# Designing a minibinder against a putative DNA-invertase

The target is the putative DNA-invertase from lambdoid prophage Rac, from Clostridium.

Target sequence: MIYGYMRISTKKEKQTTDRQKITLETYAKGNKFKFDKIVEERVSGAVIAEKREVYSDLKAKTLRKNDILIITDLDRLGRDADDIISELKELKSRGIRVIALDIPYMNKWQKLMDSSLYNMIIDIVITLKAHMAQQEREKMVERIN

Starting binder: QISEEEREEAGKEMQKFVKEQLKEFRKAPDKKSRKKILKRIMKKMEEFIDPGDAEELFKWFLKLLQ

Predicted starting complex, target first:
Amino acid sequence: MIYGYMRISTKKEKQTTDRQKITLETYAKGNKFKFDKIVEERVSGAVIAEKREVYSDLKAKTLRKNDILIITDLDRLGRDADDIISELKELKSRGIRVIALDIPYMNKWQKLMDSSLYNMIIDIVITLKAHMAQQEREKMVERIN
Amino acid sequence: QISEEEREEAGKEMQKFVKEQLKEFRKAPDKKSRKKILKRIMKKMEEFIDPGDAEELFKWFLKLLQ
């Protein structure tokens, strides 16, 4: 089954919601599929994924192995690099495919149906994000010392 | 012609190659080495995806290294 998730800032207007929804619906139309559900959550981007009530409910009650979760941008998935890595690893371990439309090639539905290629792209993303998170932590330690 | 078994075997070999390169990426001593490793990965992926797509993906990945 195919699901969409939209995270909208608590300060943003309907126009921002419409852009994410239009992007998701255009992707579905262009690739000749329909979302089984698109869920929306109005919460600050500073909130970690675990504390996002709508997202957490989607993960616990709806998402299952072989389902596809589509988001417009990778940063919709969490507050920071560590949070995004944690979510990508969890969803991957559950056999849930995450498609972020801001990642080149990943926005090409027919080519992503090859699961081995998809998994390699996700592994690269996780590794790069982990490197970024480690660098940020090292910079903080250097400043304190 | 490539059989289903040959395609599956090629996919497994590519996955193993990428995992090994990512292991070296995590050990890399500097940014230059990490970029070289990423470039090797993307060059290998060009055997399976259009070079233009691989270049766009490579550029996106490089932004994450900055």

None of these binders was made or assayed, so every structure and outcome is a computed prediction.

## The helical face and the loop around target Pro104

What does F25E do in the binder's first helix?

It is predicted to weaken binding, so the starting design remains the incumbent. Phe25 lies against target Thr127, Leu128 and His131, whereas glutamate hydrogen-bonds to target His131 and Gln135. The binder shifts, gaining some contacts while its Leu22 leaves target Asp123 and Ile124. The new bonds apparently cannot replace the ring's broad packing surface.

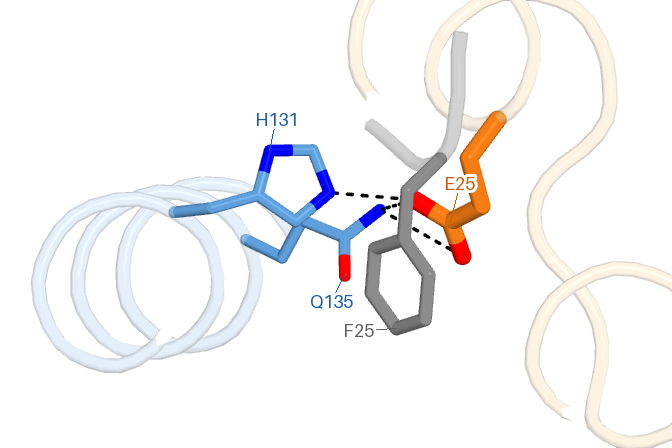
F25E near target His131 and Gln135, with the old binder laid onto the new pose, the old side chain gray, the new one orange and target residues blue. Throughout, dashed lines are the polar contacts of just the one model drawn; a bond that most other predictions lack is treated as absent in the text.

How does M45L fare in the second helix?

Predicted affinity holds steady, and the mutation is not kept. Methionine touches target Ile121 and leucine touches target Met120, seemingly an even hydrophobic trade.

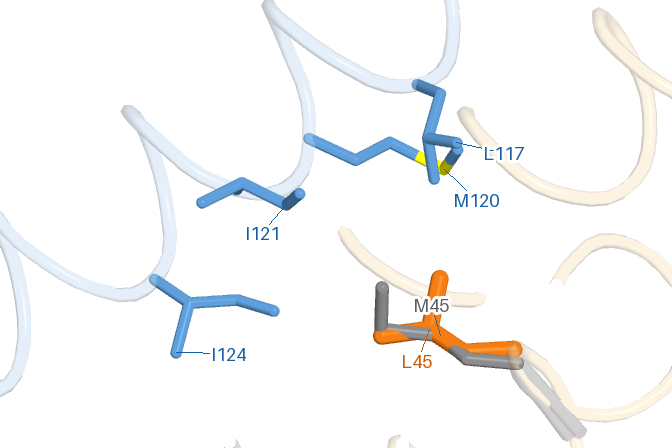
M45L beside target Met120 and Ile121.

What happens with L57Q and F61H in the third helix?

Predicted affinity falls sharply, and both are dropped. Binder Leu57 contacts target Pro104 and Ile121; glutamine instead meets target Tyr105 and hydrogen-bonds to its backbone. Binder His61 retains phenylalanine's contacts with target Ile124 and Leu128. Burying polar groups on this greasy surface is probably costly, though neither mutation is tested alone.

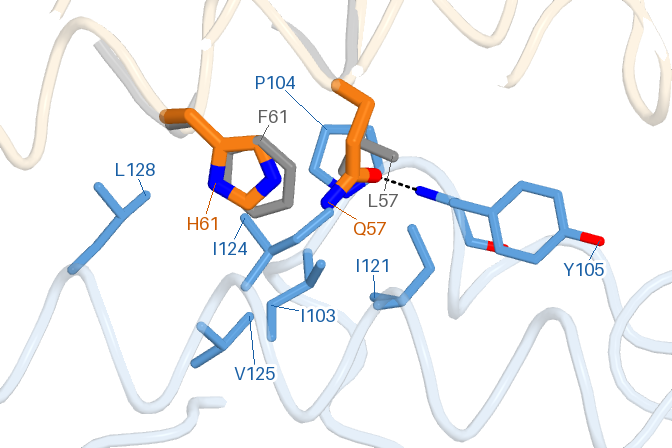
L57Q and F61H among target Pro104, Tyr105, Ile121, Ile124 and Leu128.

What about G11L and V18N in the first helix?

The pair ranks higher and becomes the incumbent. Where glycine has no stable contact, binder Leu11 grazes target Asp114 and Ser116. Binder Asn18 keeps valine's contact with target Met120 but loses Ile124, and binder Phe48 now reaches target Leu117. Leucine may help by adding surface and favoring a helix more than glycine does, but this round cannot separate the mutations.

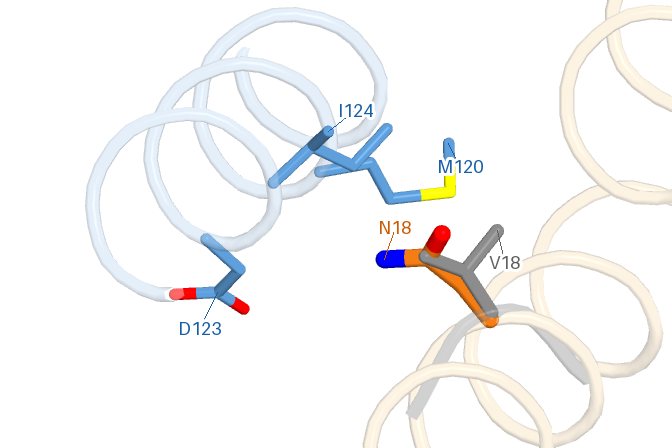
V18N near target Met120, Asp123 and Ile124.

How do E55F and L64M affect the third helix's fit?

The design ties with the incumbent and is set aside. Binder position 55 has no lasting target contact with either side chain. Binder Met64 adds target Lys129 to leucine's partners, Leu128 and Met132, without evident benefit.

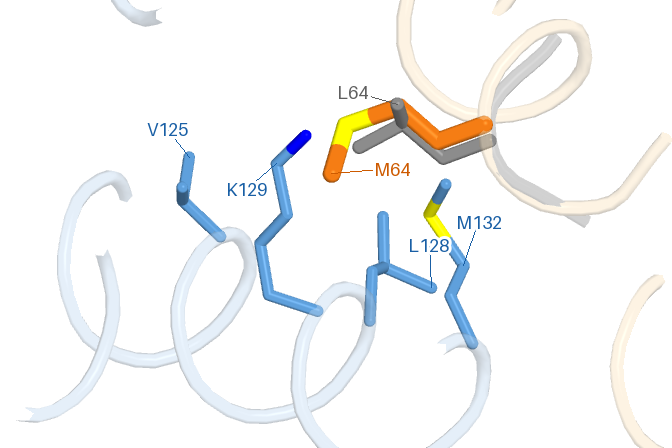
L64M beside target Leu128, Lys129 and Met132.

Where does N18L rank?

It ranks about level, so Asn18 stays. Leucine keeps target Met120 and regains Ile124. The tie suggests that asparagine's polar group is not essential here.

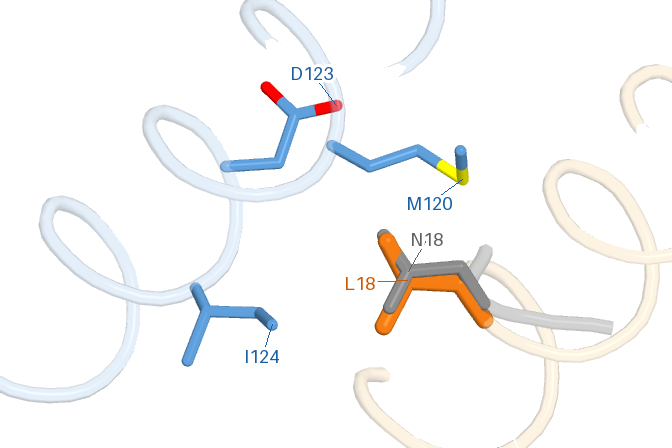
N18L near target Met120, Asp123 and Ile124.

What comes of K19R in the first helix with W60F in the third?

Predicted binding hardly changes, and neither is kept. Binder Arg19 skims target Met120 and Asp123, where lysine has no consistent contact. Binder Phe60 still rests against target Ile103 and Pro104 but, lacking tryptophan's ring NH, loses the hydrogen bond to the backbone of target Asp102. That bond appears dispensable.

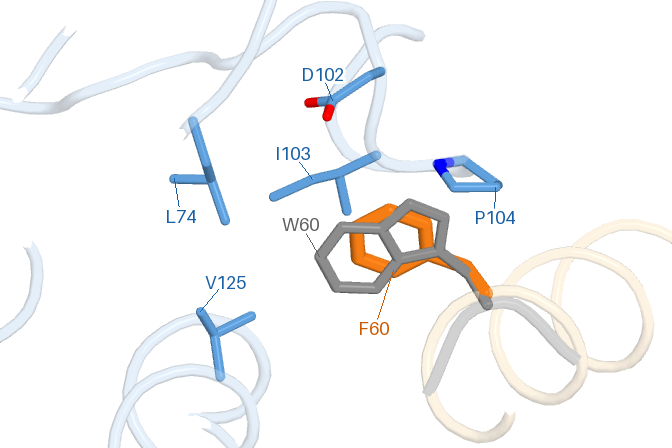
W60F beside target Asp102, Ile103 and Pro104.

## Around target Thr127 and Met120

What is the effect of F25Y?

It outperforms the incumbent in silico and is carried forward. Tyrosine keeps the aromatic ring, adds a hydroxyl and meets the same target residues, Thr127, Leu128 and His131. Elsewhere, binder Ile41, Met45 and Trp60 pick up target Ile124, Met120 and Val125, respectively. The binder may settle more snugly, but the contacts at position 25 do not explain the gain.

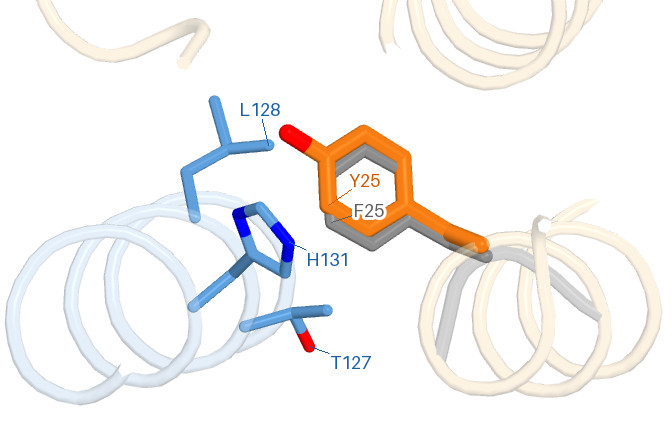
F25Y against target Thr127, Leu128 and His131.

How does the first helix respond to M14A?

The ranking is essentially unchanged, and Met14 stays. Methionine leans on target Met120, which alanine only brushes, and binder Asn18 and Met45 also lose touch with that residue. Close packing around it seems to matter little.

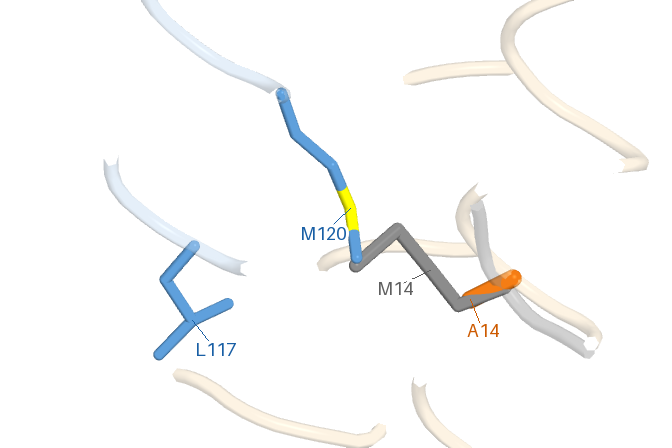
M14A near target Leu117 and Met120.

And R26S, farther along that helix?

Predicted affinity is similar, so the incumbent stands. Arginine hydrogen-bonds to target Thr127, while the shorter serine scarcely reaches it. Water may compensate for the lost bond.

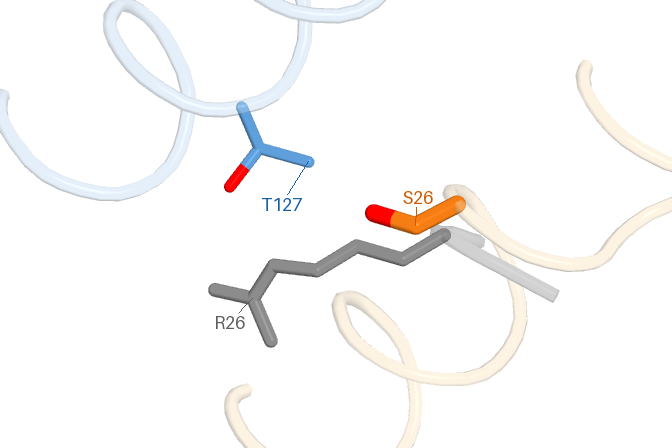
R26S beside target Thr127.

What do M45F and L64M do together?

They perform on a par with the incumbent in silico and are not adopted. Binder Met45 touches only target Met120, while phenylalanine also covers Leu117, Ile121 and Ile124. Binder Met64 again adds target Lys129. However, binder Gln15 loses target Ser116 and binder Ile41 loses target Ile124, so the larger ring may merely redistribute packing.

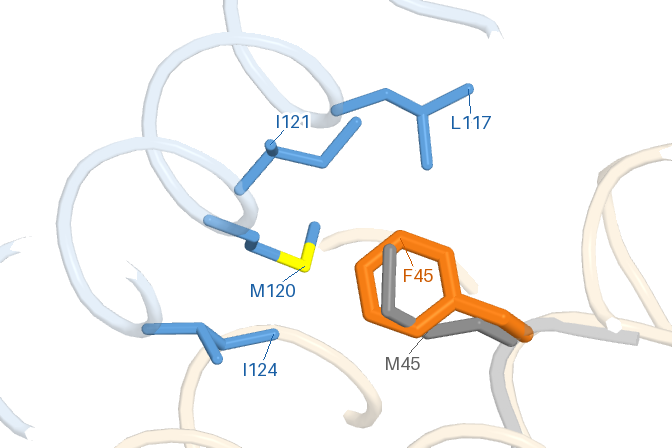
M45F among target Leu117, Met120, Ile121 and Ile124.

What if M45F comes with the loop mutation D50A?

Predicted binding stays much the same, and so the incumbent remains. The ring covers the same patch, with the same losses at binder Gln15 and Ile41. Alanine removes aspartate's glancing contact with target Lys111, a charge pairing that seems to contribute little.

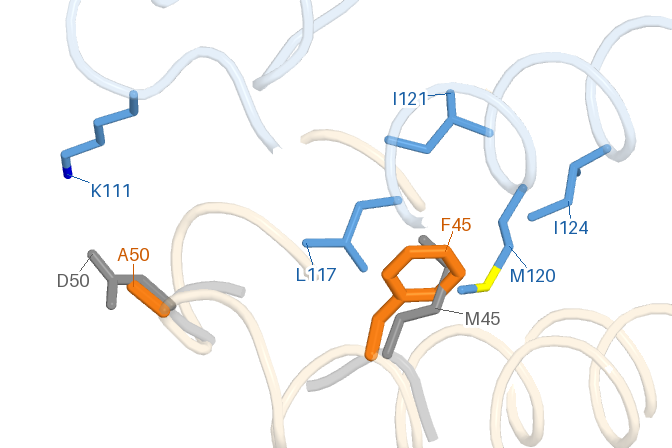
M45F and D50A with target Lys111, Leu117, Met120, Ile121 and Ile124.

## From the target's Pro104 loop to Ile124

How does the binder fare with L11D and W60V?

It underperforms by a wide margin in silico, and the pair is discarded. Binder Trp60 spans target Leu74, Asp102, Ile103, Pro104 and Val125; valine retains only Pro104 and loses the backbone hydrogen bond. Binder Asp11 keeps target Ser116 but gives up Leu117. New polar contacts from binder Asp53 and Glu56 do not rescue the design. Losing the large ring is a plausible cause, though the charge at position 11 may share the blame.

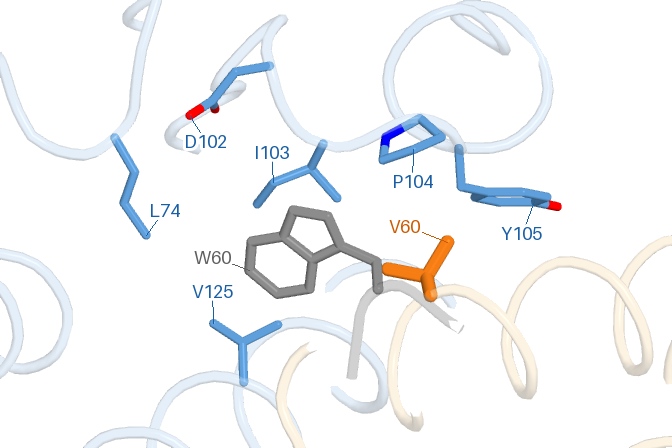
W60V near target Leu74, Asp102, Ile103, Pro104 and Val125.

What does a negative charge do in N18D?

It leaves predicted affinity about where it is, and Asn18 is retained. Aspartate still contacts target Met120 but sits near the like charge of target Asp123. Any repulsion appears tolerable, perhaps because solvent screens it.

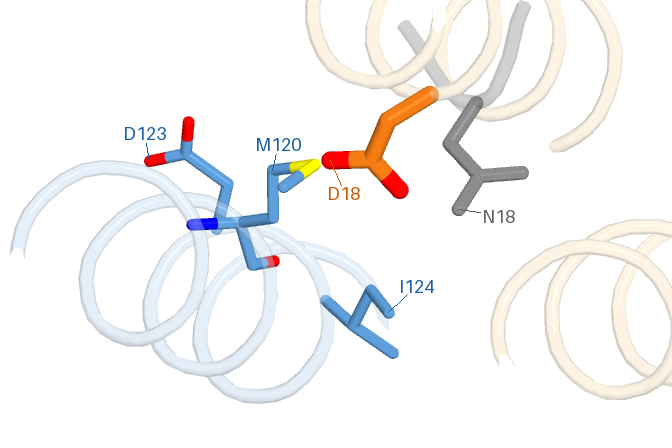
N18D near target Met120, Asp123 and Ile124.

How does M45F perform alongside I49M in the binder's loop?

The design ranks level with the incumbent without replacing it. Methionine meets target Tyr105 just as isoleucine does. Binder Phe45 again spreads across the target helix while binder Gln15 and Ile41 lose contacts, which once more suggests an even exchange.

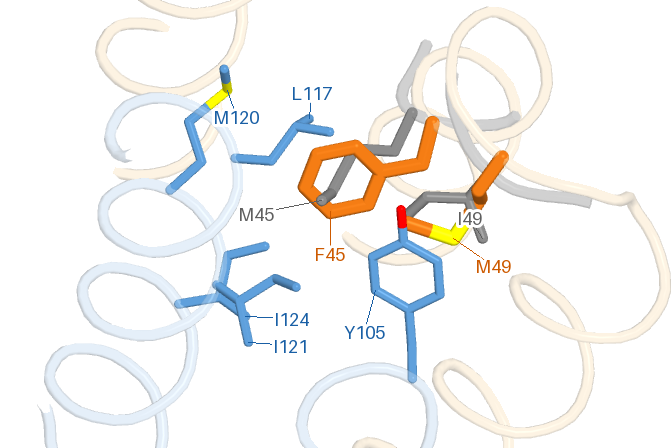
M45F and I49M with target Tyr105, Leu117, Met120, Ile121 and Ile124.

What happens when Q15E in the first helix joins W60F?

Predicted affinity barely moves, and neither mutation is carried forward. Binder Glu15 keeps glutamine's contacts with target Ser116 and Met120 and adds a hydrogen bond to that serine. Binder Phe60 holds on to target Ile103 and Pro104 but loses Leu74, Val125 and Asp102, including the backbone hydrogen bond. This second tie with phenylalanine suggests that a smaller aromatic ring can suffice at position 60, though the partner mutations could mask a cost.

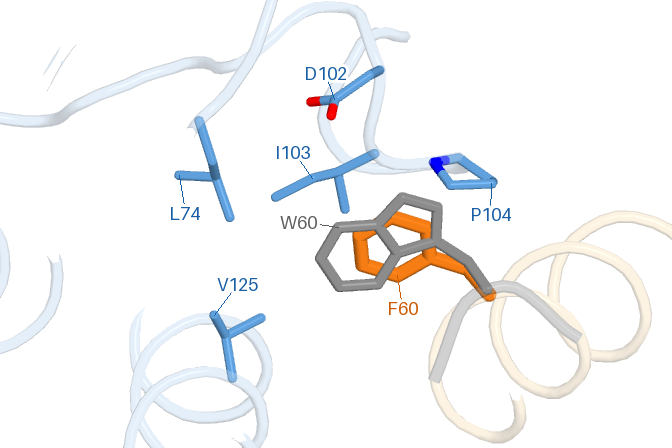
W60F near target Leu74, Asp102, Ile103, Pro104 and Val125.

What follows from L22V and M45I?

They are predicted to weaken binding greatly and are rejected. Binder Leu22, in the first helix, reaches target Asp123, Ile124 and Thr127, but valine reaches only Thr127. Binder Ile45 keeps target Met120, while binder Gln15 loses both Ser116 and Met120 on the target. Tolerance of other mutations at position 45 points toward the shortened residue 22. Still, both new side chains branch near the backbone, which helices disfavor, so either could contribute.

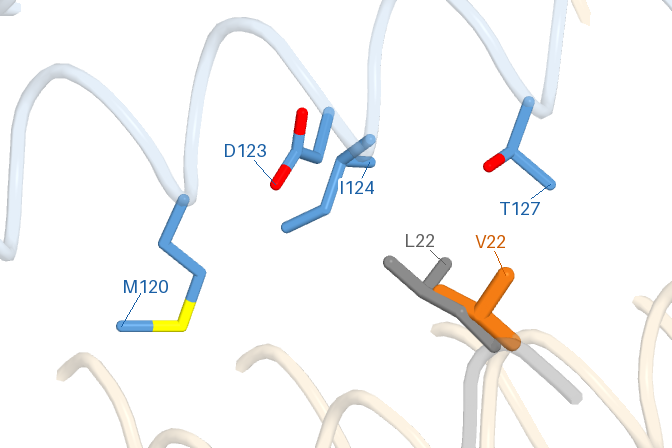
L22V near target Met120, Asp123, Ile124 and Thr127.

## The whole interface

The best design carries G11L, V18N and F25Y. It ranks higher than the starting binder, and its interface is predicted with confidence.

Final binder: QISEEEREEALKEMQKFNKEQLKEYRKAPDKKSRKKILKRIMKKMEEFIDPGDAEELFKWFLKLLQ

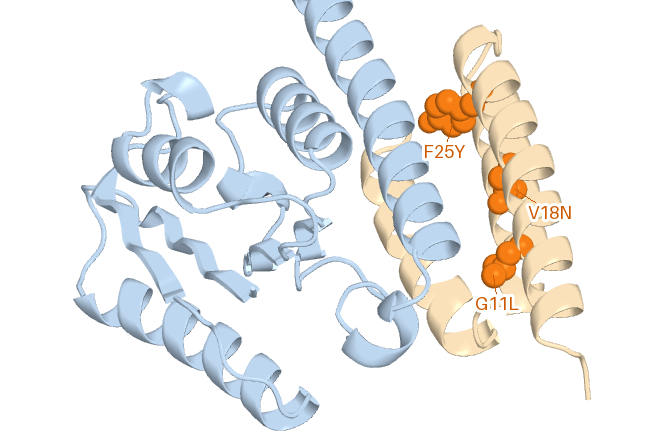
The final complex, with the target pale blue, the binder pale orange and the side chains changed by G11L, V18N and F25Y as orange spheres.

What does this target want from a binder?

The predictions favor broad hydrophobic packing along the target helix from Leu117 to Met132 and against the loop around target Pro104. Binder position 25 suits an aromatic ring facing target Thr127, Leu128 and His131, with tyrosine the best of those tried. Evidence from paired mutations also favors leucine at binder positions 11, 22 and 57, phenylalanine at 61, and tryptophan or phenylalanine at 60.

Other binder positions look more forgiving. Position 45 accepts methionine, leucine or phenylalanine, position 18 accepts polar, nonpolar or acidic side chains, and positions 14 and 26 can each be shortened with little predicted effect.

The predictions disfavor replacing the main nonpolar side chains with charged or strongly polar ones, even when new hydrogen bonds form. Shrinking binder Leu22 or Trp60 to valine also looks risky, though each is tested only alongside another mutation. Preserving this packing appears to matter more than simply adding contacts.